Designing an antibody Fv against a DUF2188 domain-containing protein

A tryptophan on a helix is the most distinctive residue of this site, and both chains of the starting antibody meet around its broad ring. It belongs to the target, a DUF2188 domain-containing protein from an Actinomycetes bacterium. All the structures and binding outcomes here are computer predictions, and none has been measured.

The target sequence is: MNDLDQANRYLVRVERARDGWEVRILDPHGSVVWTRHCSGEAEARTFASTVRQHVYWLSSEKFREYYRLDGDQVAGEAD

The starting antibody is: VH: QVQLVQSGAEVKKPGSSVKVSCKASGGTFSSYLFGWVRQAPGQGLEWMGVIDPEDDKTDYPQRFQGRVTITADESTATAYMELRSLRSDDTAVYYCARDSVELGVPPVLAYWGQGTLVTVSS VL: DIQMTQSPSSLSASVGDRVTITCRASDMITFFLNWYQHKPGEAPKLLIYSADNLHTGVPSRFSGSGSGTDFTLTINNLQPEDFATYYCQQDFNFRFSFGGGTKVEIK

Structure prediction before any mutation:
Amino acid sequence: MNDLDQANRYLVRVERARDGWEVRILDPHGSVVWTRHCSGEAEARTFASTVRQHVYWLSSEKFREYYRLDGDQVAGEAD
Amino acid sequence: QVQLVQSGAEVKKPGSSVKVSCKASGGTFSSYLFGWVRQAPGQGLEWMGVIDPEDDKTDYPQRFQGRVTITADESTATAYMELRSLRSDDTAVYYCARDSVELGVPPVLAYWGQGTLVTVSS
Amino acid sequence: DIQMTQSPSSLSASVGDRVTITCRASDMITFFLNWYQHKPGEAPKLLIYSADNLHTGVPSRFSGSGSGTDFTLTINNLQPEDFATYYCQQDFNFRFSFGGGTKVEIK
């Protein structure tokens, strides 16, 4: 039995944006499903580290609920 | 309606163990994280650890590693905290708390039990 | 582990006062900071989550601010029911930690 059957497979990327930085969550298919704008690189990297802890700790079902993700569609930003 | 109801006060001798229960209602038990916090007389709040009932994943602060075990029973919607090798400085009020997924990220402990006084004395 | 340092440890104030409590994290936590009110014989009560969001049912005289490492809880127009101990708590990671508390006492 795979002990990671409920393993969260979302990905987190930090990207430079026109007016700052973004933290992006990608679904397992590679689609961006969540974004958060950050004014600086340090803020974005720090926030992304917490999101990666959530990916590690939470099942994909809980993670979707916390971030209000709508499956494999490009969802609006949480908030 | 979220409600966390804890077991009653206990008096224990040094060297023994205590297991406090926290029965949850309101929502699906395995959908939430449960944490434990204590407060000794005259002291602040102290984090003891967390459980995810979905997969029984736990995490404990270093000072409690080896002494605390947090468990969950989905069939009774009850979380448990067991503290072993009790000392007099373990006398405290012990609280369970549940996260509030609706507040978003991160897991925010919005719902609390009434507290359980554990007194450790010889 | 991330240590949270609250200031002051206690303060005296009168009804109607504005009080300010500060909290400093030992590491960058962005906005992963909550505030709790705690009265003897009661469970802790969530006031503010994610640095500046007012929890449902909490009076608007409470507000939070800050990000990074330095955070502030402000109580405007202090009321008799606000005399309590206040705690900050970080949830940047799952090893949550609390500040030492600030006791707000009647002058």

Numbering runs sequentially along each chain, without an antibody numbering scheme, and residues called heavy or light belong to the binder.

At the start, target Trp57 is surrounded by heavy Val50, Asp52 and Lys57 and light Phe94. Heavy Asp52 and Glu54 form salt bridges with target Lys62, CDR-H3 lies along target Glu65, Tyr66 and Arg68, and the light chain covers a helical face bearing target Thr46, Phe47 and Thr50. Each design is built on and compared with the baseline, meaning the best design so far.

The first design combines heavy Val50Ala with light Phe92Val and is predicted to be strongly deleterious. In the baseline, heavy Val50 in CDR-H2 rests against target Trp57, while light Phe92 in CDR-L3 covers target Thr46 and Thr50. Both changes remove nonpolar bulk and could leave gaps. However, the design yields no reliable structure of the complex, and neither change can be blamed alone.

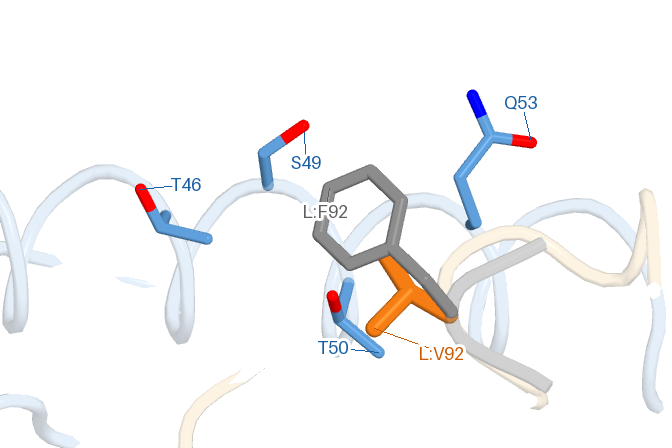
Light Phe92Val is shown with target Thr46, Ser49, Thr50 and Gln53, with the old side chain gray, the new one orange and the target residues blue. Only one of the repeated predictions is pictured each time, with dashes for its possible hydrogen bonds; a bond that most other predictions lack is treated as absent in the text.

Heavy Thr28Ser, heavy Glu54Asp and light Phe94Tyr together are also predicted to be strongly deleterious. Heavy Thr28 in CDR-H1 has no lasting contact, but heavy Glu54 in CDR-H2 reaches target Ser59 and Lys62, and light Phe94 in CDR-L3 lies against target His54 and Trp57. A shorter acid might fall short of its partners, or an added hydroxyl might crowd the rings. The binding arrangement is too uncertain to tell.

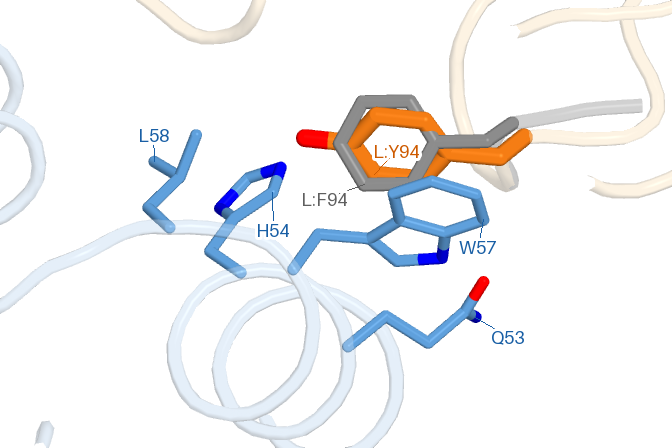
Light Phe94Tyr is shown beside target Gln53, His54, Trp57 and Leu58.

Pairing heavy Ser30Tyr with light Phe94Ile is predicted to be strongly deleterious. Heavy Ser30 in CDR-H1 hydrogen-bonds to target Lys62 through its backbone, which a bulky tyrosine could displace. Isoleucine keeps light position 94 hydrophobic but offers no flat face to target His54 and Trp57. Either could matter, and no dependable pose emerges to distinguish them.

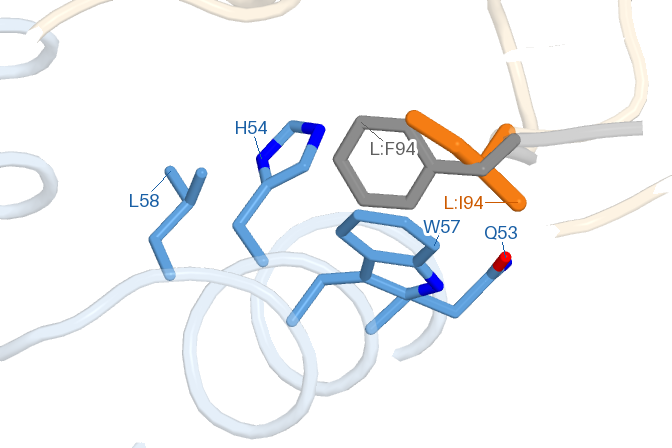
Light Phe94Ile appears with target Gln53, His54, Trp57 and Leu58.

Heavy Leu103Gln, in CDR-H3, is predicted to be deleterious. The leucine only grazes target Arg68, and the polar glutamine finds no stable partner. The pose shifts, so that light Phe32 gains contact with target His54 while heavy Glu102 loses its backbone hydrogen bond to target Arg68. The leucine may therefore help position its neighbour. The starting antibody remains the baseline.

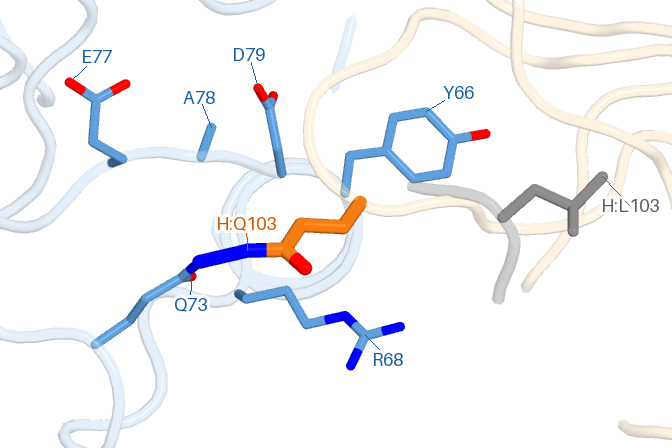
Heavy Leu103Gln is shown near target Tyr66, Arg68 and Gln73, with the old binder laid onto the new pose.

Light Phe92Leu is predicted to be beneficial and becomes the baseline. Leucine keeps the contact with target Thr46 and the backbone hydrogen bond to target Thr50, although it gives up the ring's packing against that threonine. Elsewhere, heavy Asp59 settles against target Trp57. A somewhat smaller hydrophobic side chain may let the antibody seat more comfortably on the helix.

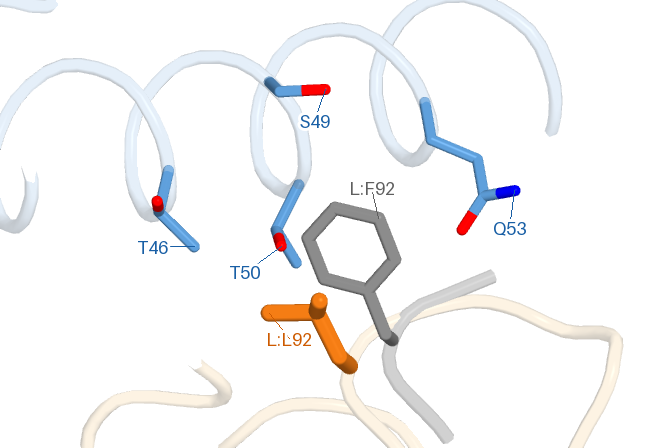
Light Phe92Leu is shown with target Thr46, Ser49, Thr50 and Gln53.

The combination of heavy Asp52Met and light Phe32Arg is predicted to be strongly deleterious. Heavy Asp52 in CDR-H2 touches target Trp57 and pairs with target Lys62, a salt bridge that methionine cannot make. Light Phe32 in CDR-L1 sits on target Phe47 and Thr50, where arginine would bring a charge onto an uncharged surface. Both costs are plausible, but the design cannot be placed on the target with confidence.

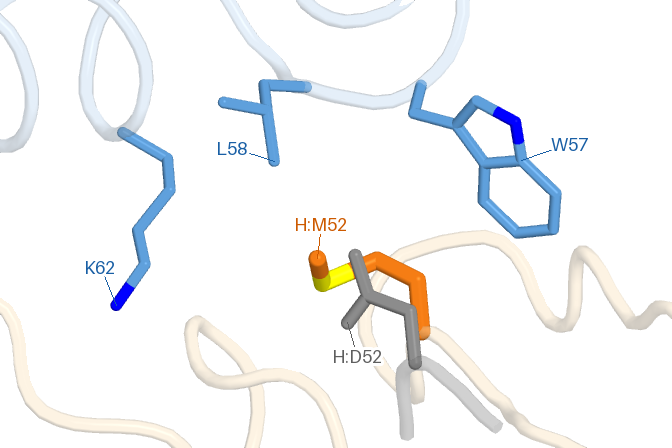
Heavy Asp52Met appears beside target Trp57, Leu58 and Lys62.

Heavy Val101Ile, in CDR-H3, is predicted to be neutral, so the baseline keeps valine. Both side chains lie against target Glu65 and Tyr66. Isoleucine has the same branching near the backbone and an extra carbon, which the site seems to accommodate without reward.

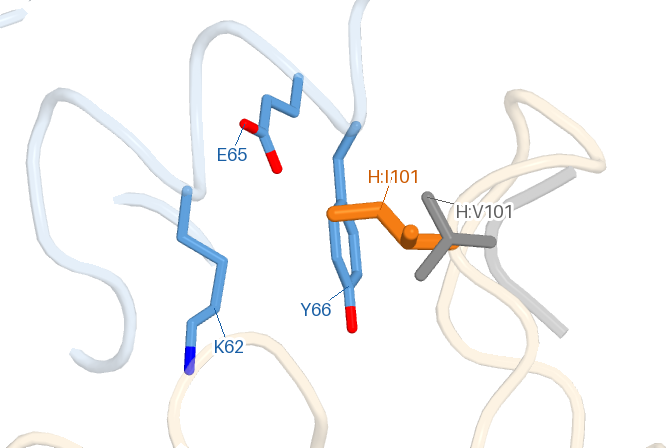
Heavy Val101Ile is shown with target Lys62, Glu65 and Tyr66.

On its own, heavy Glu54Trp is predicted to be strongly deleterious. The glutamate hydrogen-bonds to target Ser59 and forms a salt bridge with target Lys62, whereas the tryptophan design has no trustworthy bound structure. Here the effect belongs to a single position. This polar spot probably suits an acid, though lost charge and added bulk cannot be separated.

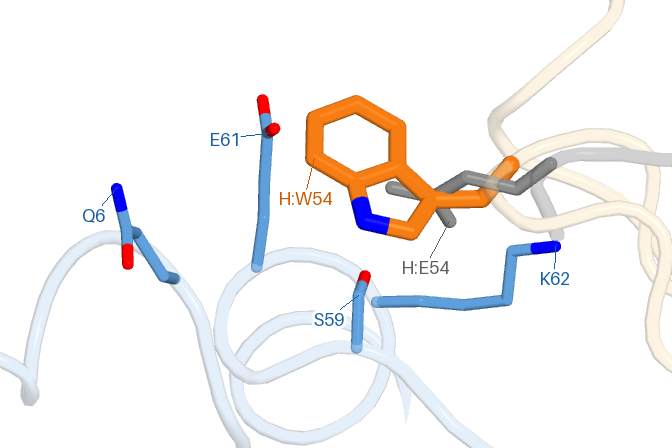
Heavy Glu54Trp is shown among target Gln6, Ser59, Glu61 and Lys62.

A design carrying heavy Val101Asp, heavy Leu103Asn and light Phe94Leu is predicted to be strongly deleterious. Heavy Val101 lies on target Glu65 and Tyr66, so an aspartate there could be repelled by the glutamate. Asparagine makes heavy position 103 polar, as glutamine did, and light position 94 loses the ring that meets target Gln53, His54 and Trp57. With no reliable new pose, all these explanations stay open.

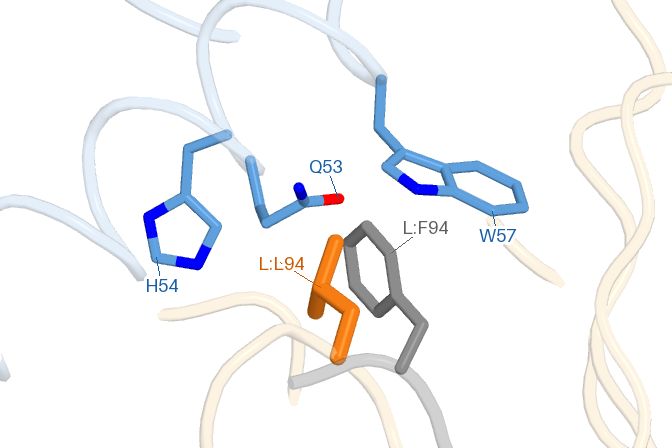
Light Phe94Leu appears with target Gln53, His54 and Trp57.

Heavy Ser100Asn is predicted to be neutral and is not kept. Neither residue at this CDR-H3 position holds a contact with the target. Elsewhere, light Asn93 comes against target Gln53 while heavy Asp59 leaves target Trp57, and these small adjustments may offset each other.

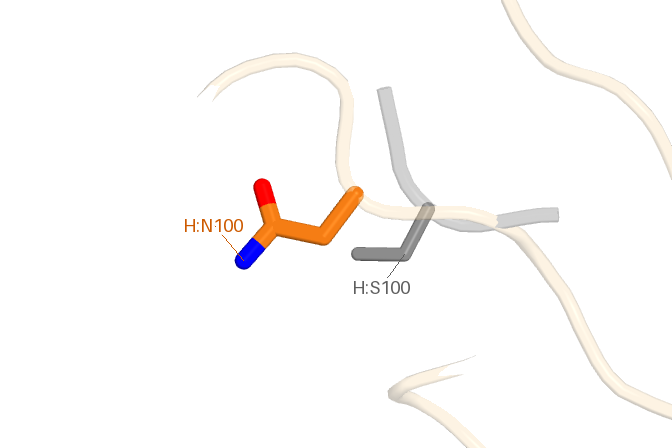
Heavy Ser100Asn is shown with no target residue close enough to be drawn.

Together, heavy Asp55Asn, heavy Val101Ile and light Asn93Thr are predicted to be beneficial, and all three enter the baseline. In CDR-H2, heavy Asp55 only brushes target Trp57, but asparagine hydrogen-bonds to that residue's backbone. An amide can donate a hydrogen bond, which a charged carboxylate cannot. Heavy Ile101 keeps valine's contacts and light Thr93, like the asparagine before it, only skims target Gln53, while neighbouring light Leu92 gains a backbone hydrogen bond to that glutamine. Since Val101Ile is neutral alone, the new hydrogen bonds are a reasonable explanation, but no single change can take the credit.

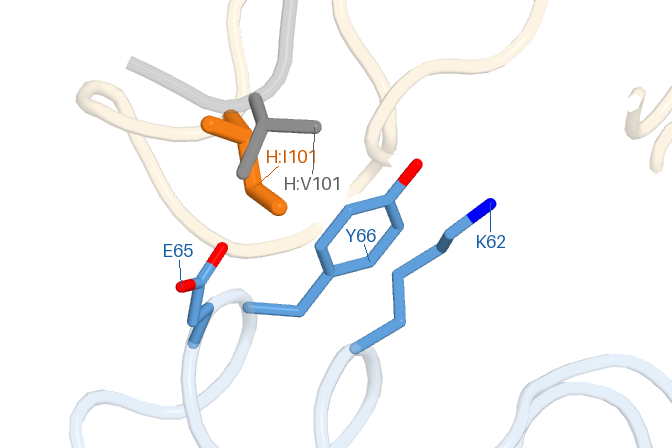
Heavy Val101Ile appears beside target Lys62, Glu65 and Tyr66.

Heavy Thr28Ile is predicted to be neutral, leaving the baseline as it is. Threonine has no persistent partner, and isoleucine makes only glancing contact with target Gly76 and Ala78. Such a touch outside the main site probably buries too little surface to matter.

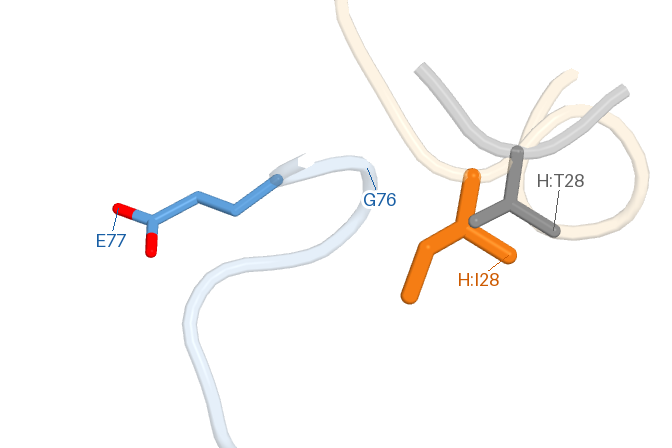
Heavy Thr28Ile is shown near target Gly76 and Glu77.

With heavy Lys57Met, heavy Ile101Glu and light Phe94Tyr, the next design is predicted to be strongly deleterious. In the baseline, heavy Lys57 in CDR-H2 lies along target Tyr56 and Trp57, heavy Ile101 meets target Glu65 and Tyr66, and light Phe94 meets target His54 and Trp57. The design removes a positive charge, puts an acid beside an acid and again adds a hydroxyl among the rings. Its placement is unresolved, as is the share owed to each change.

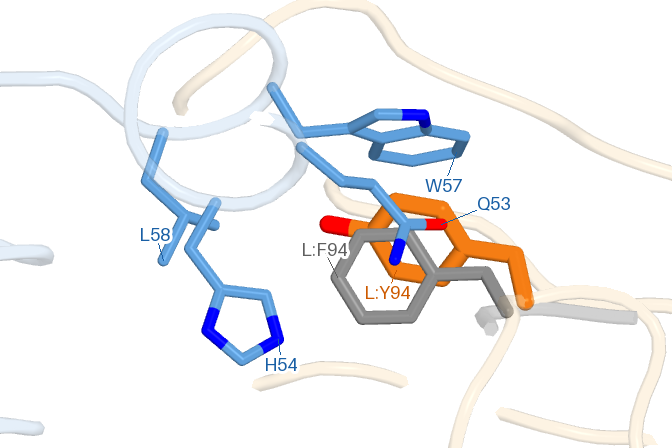
Light Phe94Tyr is shown with target Gln53, His54, Trp57 and Leu58, with the variant laid onto the earlier design's pose.

Light Thr30Leu with light Phe96Leu is predicted to be beneficial, and the pair is carried forward. By this stage, light Thr30 in CDR-L1 touches target Glu43 and Thr46. Leucine keeps both and also reaches target Phe47, a natural partner for a longer nonpolar side chain. Light position 96 in CDR-L3 has no regular contact before or after, though it could act indirectly, so the gain belongs to the pair. It comes despite heavy Pro107 leaving target Tyr66 and light Met28 leaving target Thr46.

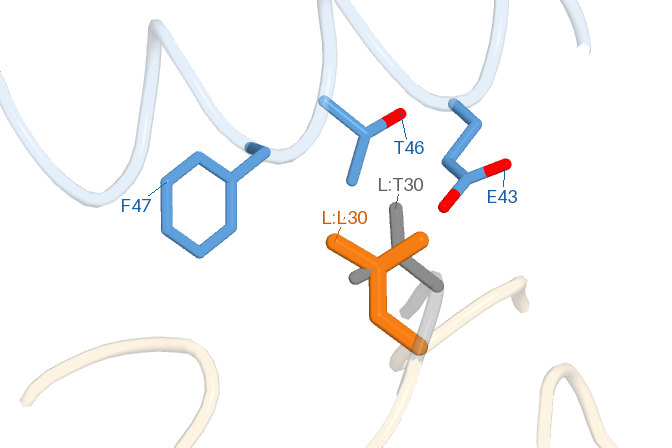
Light Thr30Leu is shown with target Glu43, Thr46 and Phe47.

Heavy Pro107Leu, in CDR-H3, is predicted to be beneficial and joins the baseline. The proline no longer has a consistent contact with the target, and leucine makes none either, so the contacts do not explain the result. Releasing proline's constraint on the backbone might help the loop settle, but that is conjecture.

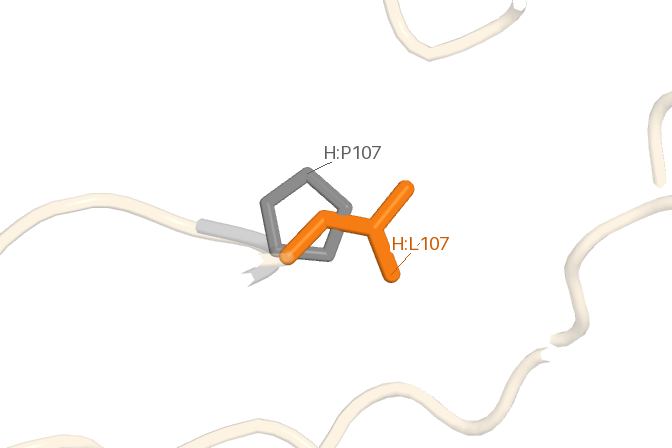
Heavy Pro107Leu appears with no target residue near enough to be drawn.

Next door, heavy Pro106Ala is predicted to be deleterious, so this proline stays. Its ring fits against target His54 and Tyr66, and the smaller alanine holds neither. Heavy Asp99 also loses its packing against target Tyr66. Heavy Val105 gains a backbone hydrogen bond to target His54 and a contact with target Tyr67, but these apparently do not compensate. Adjacent prolines can evidently play quite different roles.

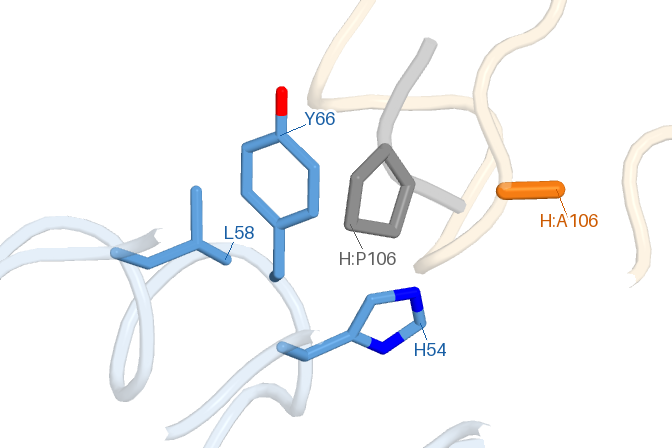
Heavy Pro106Ala is shown beside target His54, Leu58 and Tyr66.

Combining heavy Tyr32Asp, light Asp52Ser and light Asp91Asn is predicted to be neutral, and none is kept. Heavy position 32 in CDR-H1 only grazes target Lys62 and Tyr66 with either side chain, and the light positions, in CDR-L2 and CDR-L3, make no sustained contact. Heavy Ile101 picks up target Lys62 and light Met28 picks up target Glu43, while heavy Leu33 loses target Leu58. The changed positions may be too peripheral for their charges to count for much.

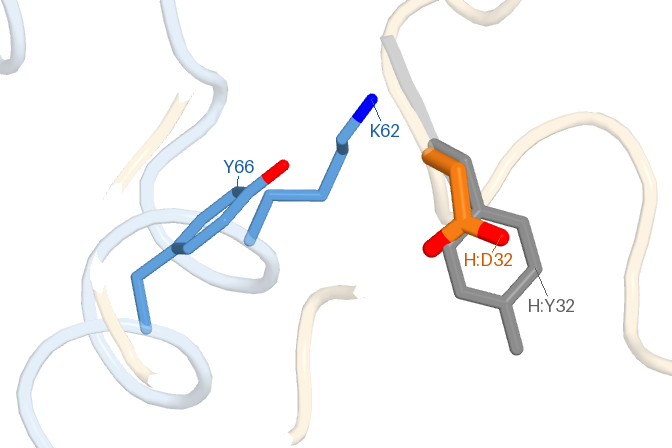
Heavy Tyr32Asp is shown with target Lys62 and Tyr66.

The best design overall is the baseline reached with heavy Pro107Leu. It carries heavy Asp55Asn, Val101Ile and Pro107Leu, along with light Thr30Leu, Phe92Leu, Asn93Thr and Phe96Leu. Relative to the start, this set is predicted to be strongly beneficial, and its interface is modelled with confidence.

Its sequence is: VH: QVQLVQSGAEVKKPGSSVKVSCKASGGTFSSYLFGWVRQAPGQGLEWMGVIDPENDKTDYPQRFQGRVTITADESTATAYMELRSLRSDDTAVYYCARDSIELGVPLVLAYWGQGTLVTVSS VL: DIQMTQSPSSLSASVGDRVTITCRASDMILFFLNWYQHKPGEAPKLLIYSADNLHTGVPSRFSGSGSGTDFTLTINNLQPEDFATYYCQQDLTFRLSFGGGTKVEIK

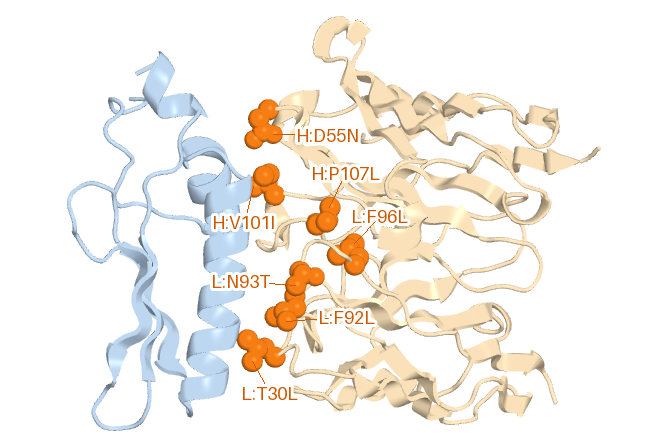
The whole final complex is shown with the target pale blue, the binder pale orange and the side chains that differ from the start as orange spheres.

The predictions favor a binder that encloses target Trp57 and meets target Lys62 with negative charge. Heavy Val50, Asp52, Lys57 and Asp59 and light Phe94 surround the tryptophan, and the amide of heavy Asn55 bonds to its backbone. Heavy Asp52 and Glu54 supply the acids for the lysine, with the most direct evidence at Glu54. Every design that replaces light Phe94 is predicted to be strongly deleterious, so phenylalanine is the prudent choice, although it is never changed alone.

On the helical face around target Thr46, Phe47 and Thr50, the predictions favor nonpolar side chains: leucine at light 92, leucine at light 30 (tested only alongside leucine at light 96), and the retained rings of light Phe31 and Phe32. Around target Tyr66 and Arg68, they favor valine or isoleucine at heavy 101, leucine at heavy 103 and proline at heavy 106, with hydrogen bonds from heavy Asp99 and the backbone of heavy Glu102. Leucine is preferred to proline at heavy 107, for reasons the contacts do not reveal.

The clearest things to avoid are trading the acid at heavy 54 for a bulky ring, trimming heavy Pro106 and making heavy 103 polar. On the weaker evidence of combined changes, the predictions also disfavor an acid at heavy 101, a positive charge at light 32, loss of the acid at heavy 52, and shrinking heavy 50 and light 92 together.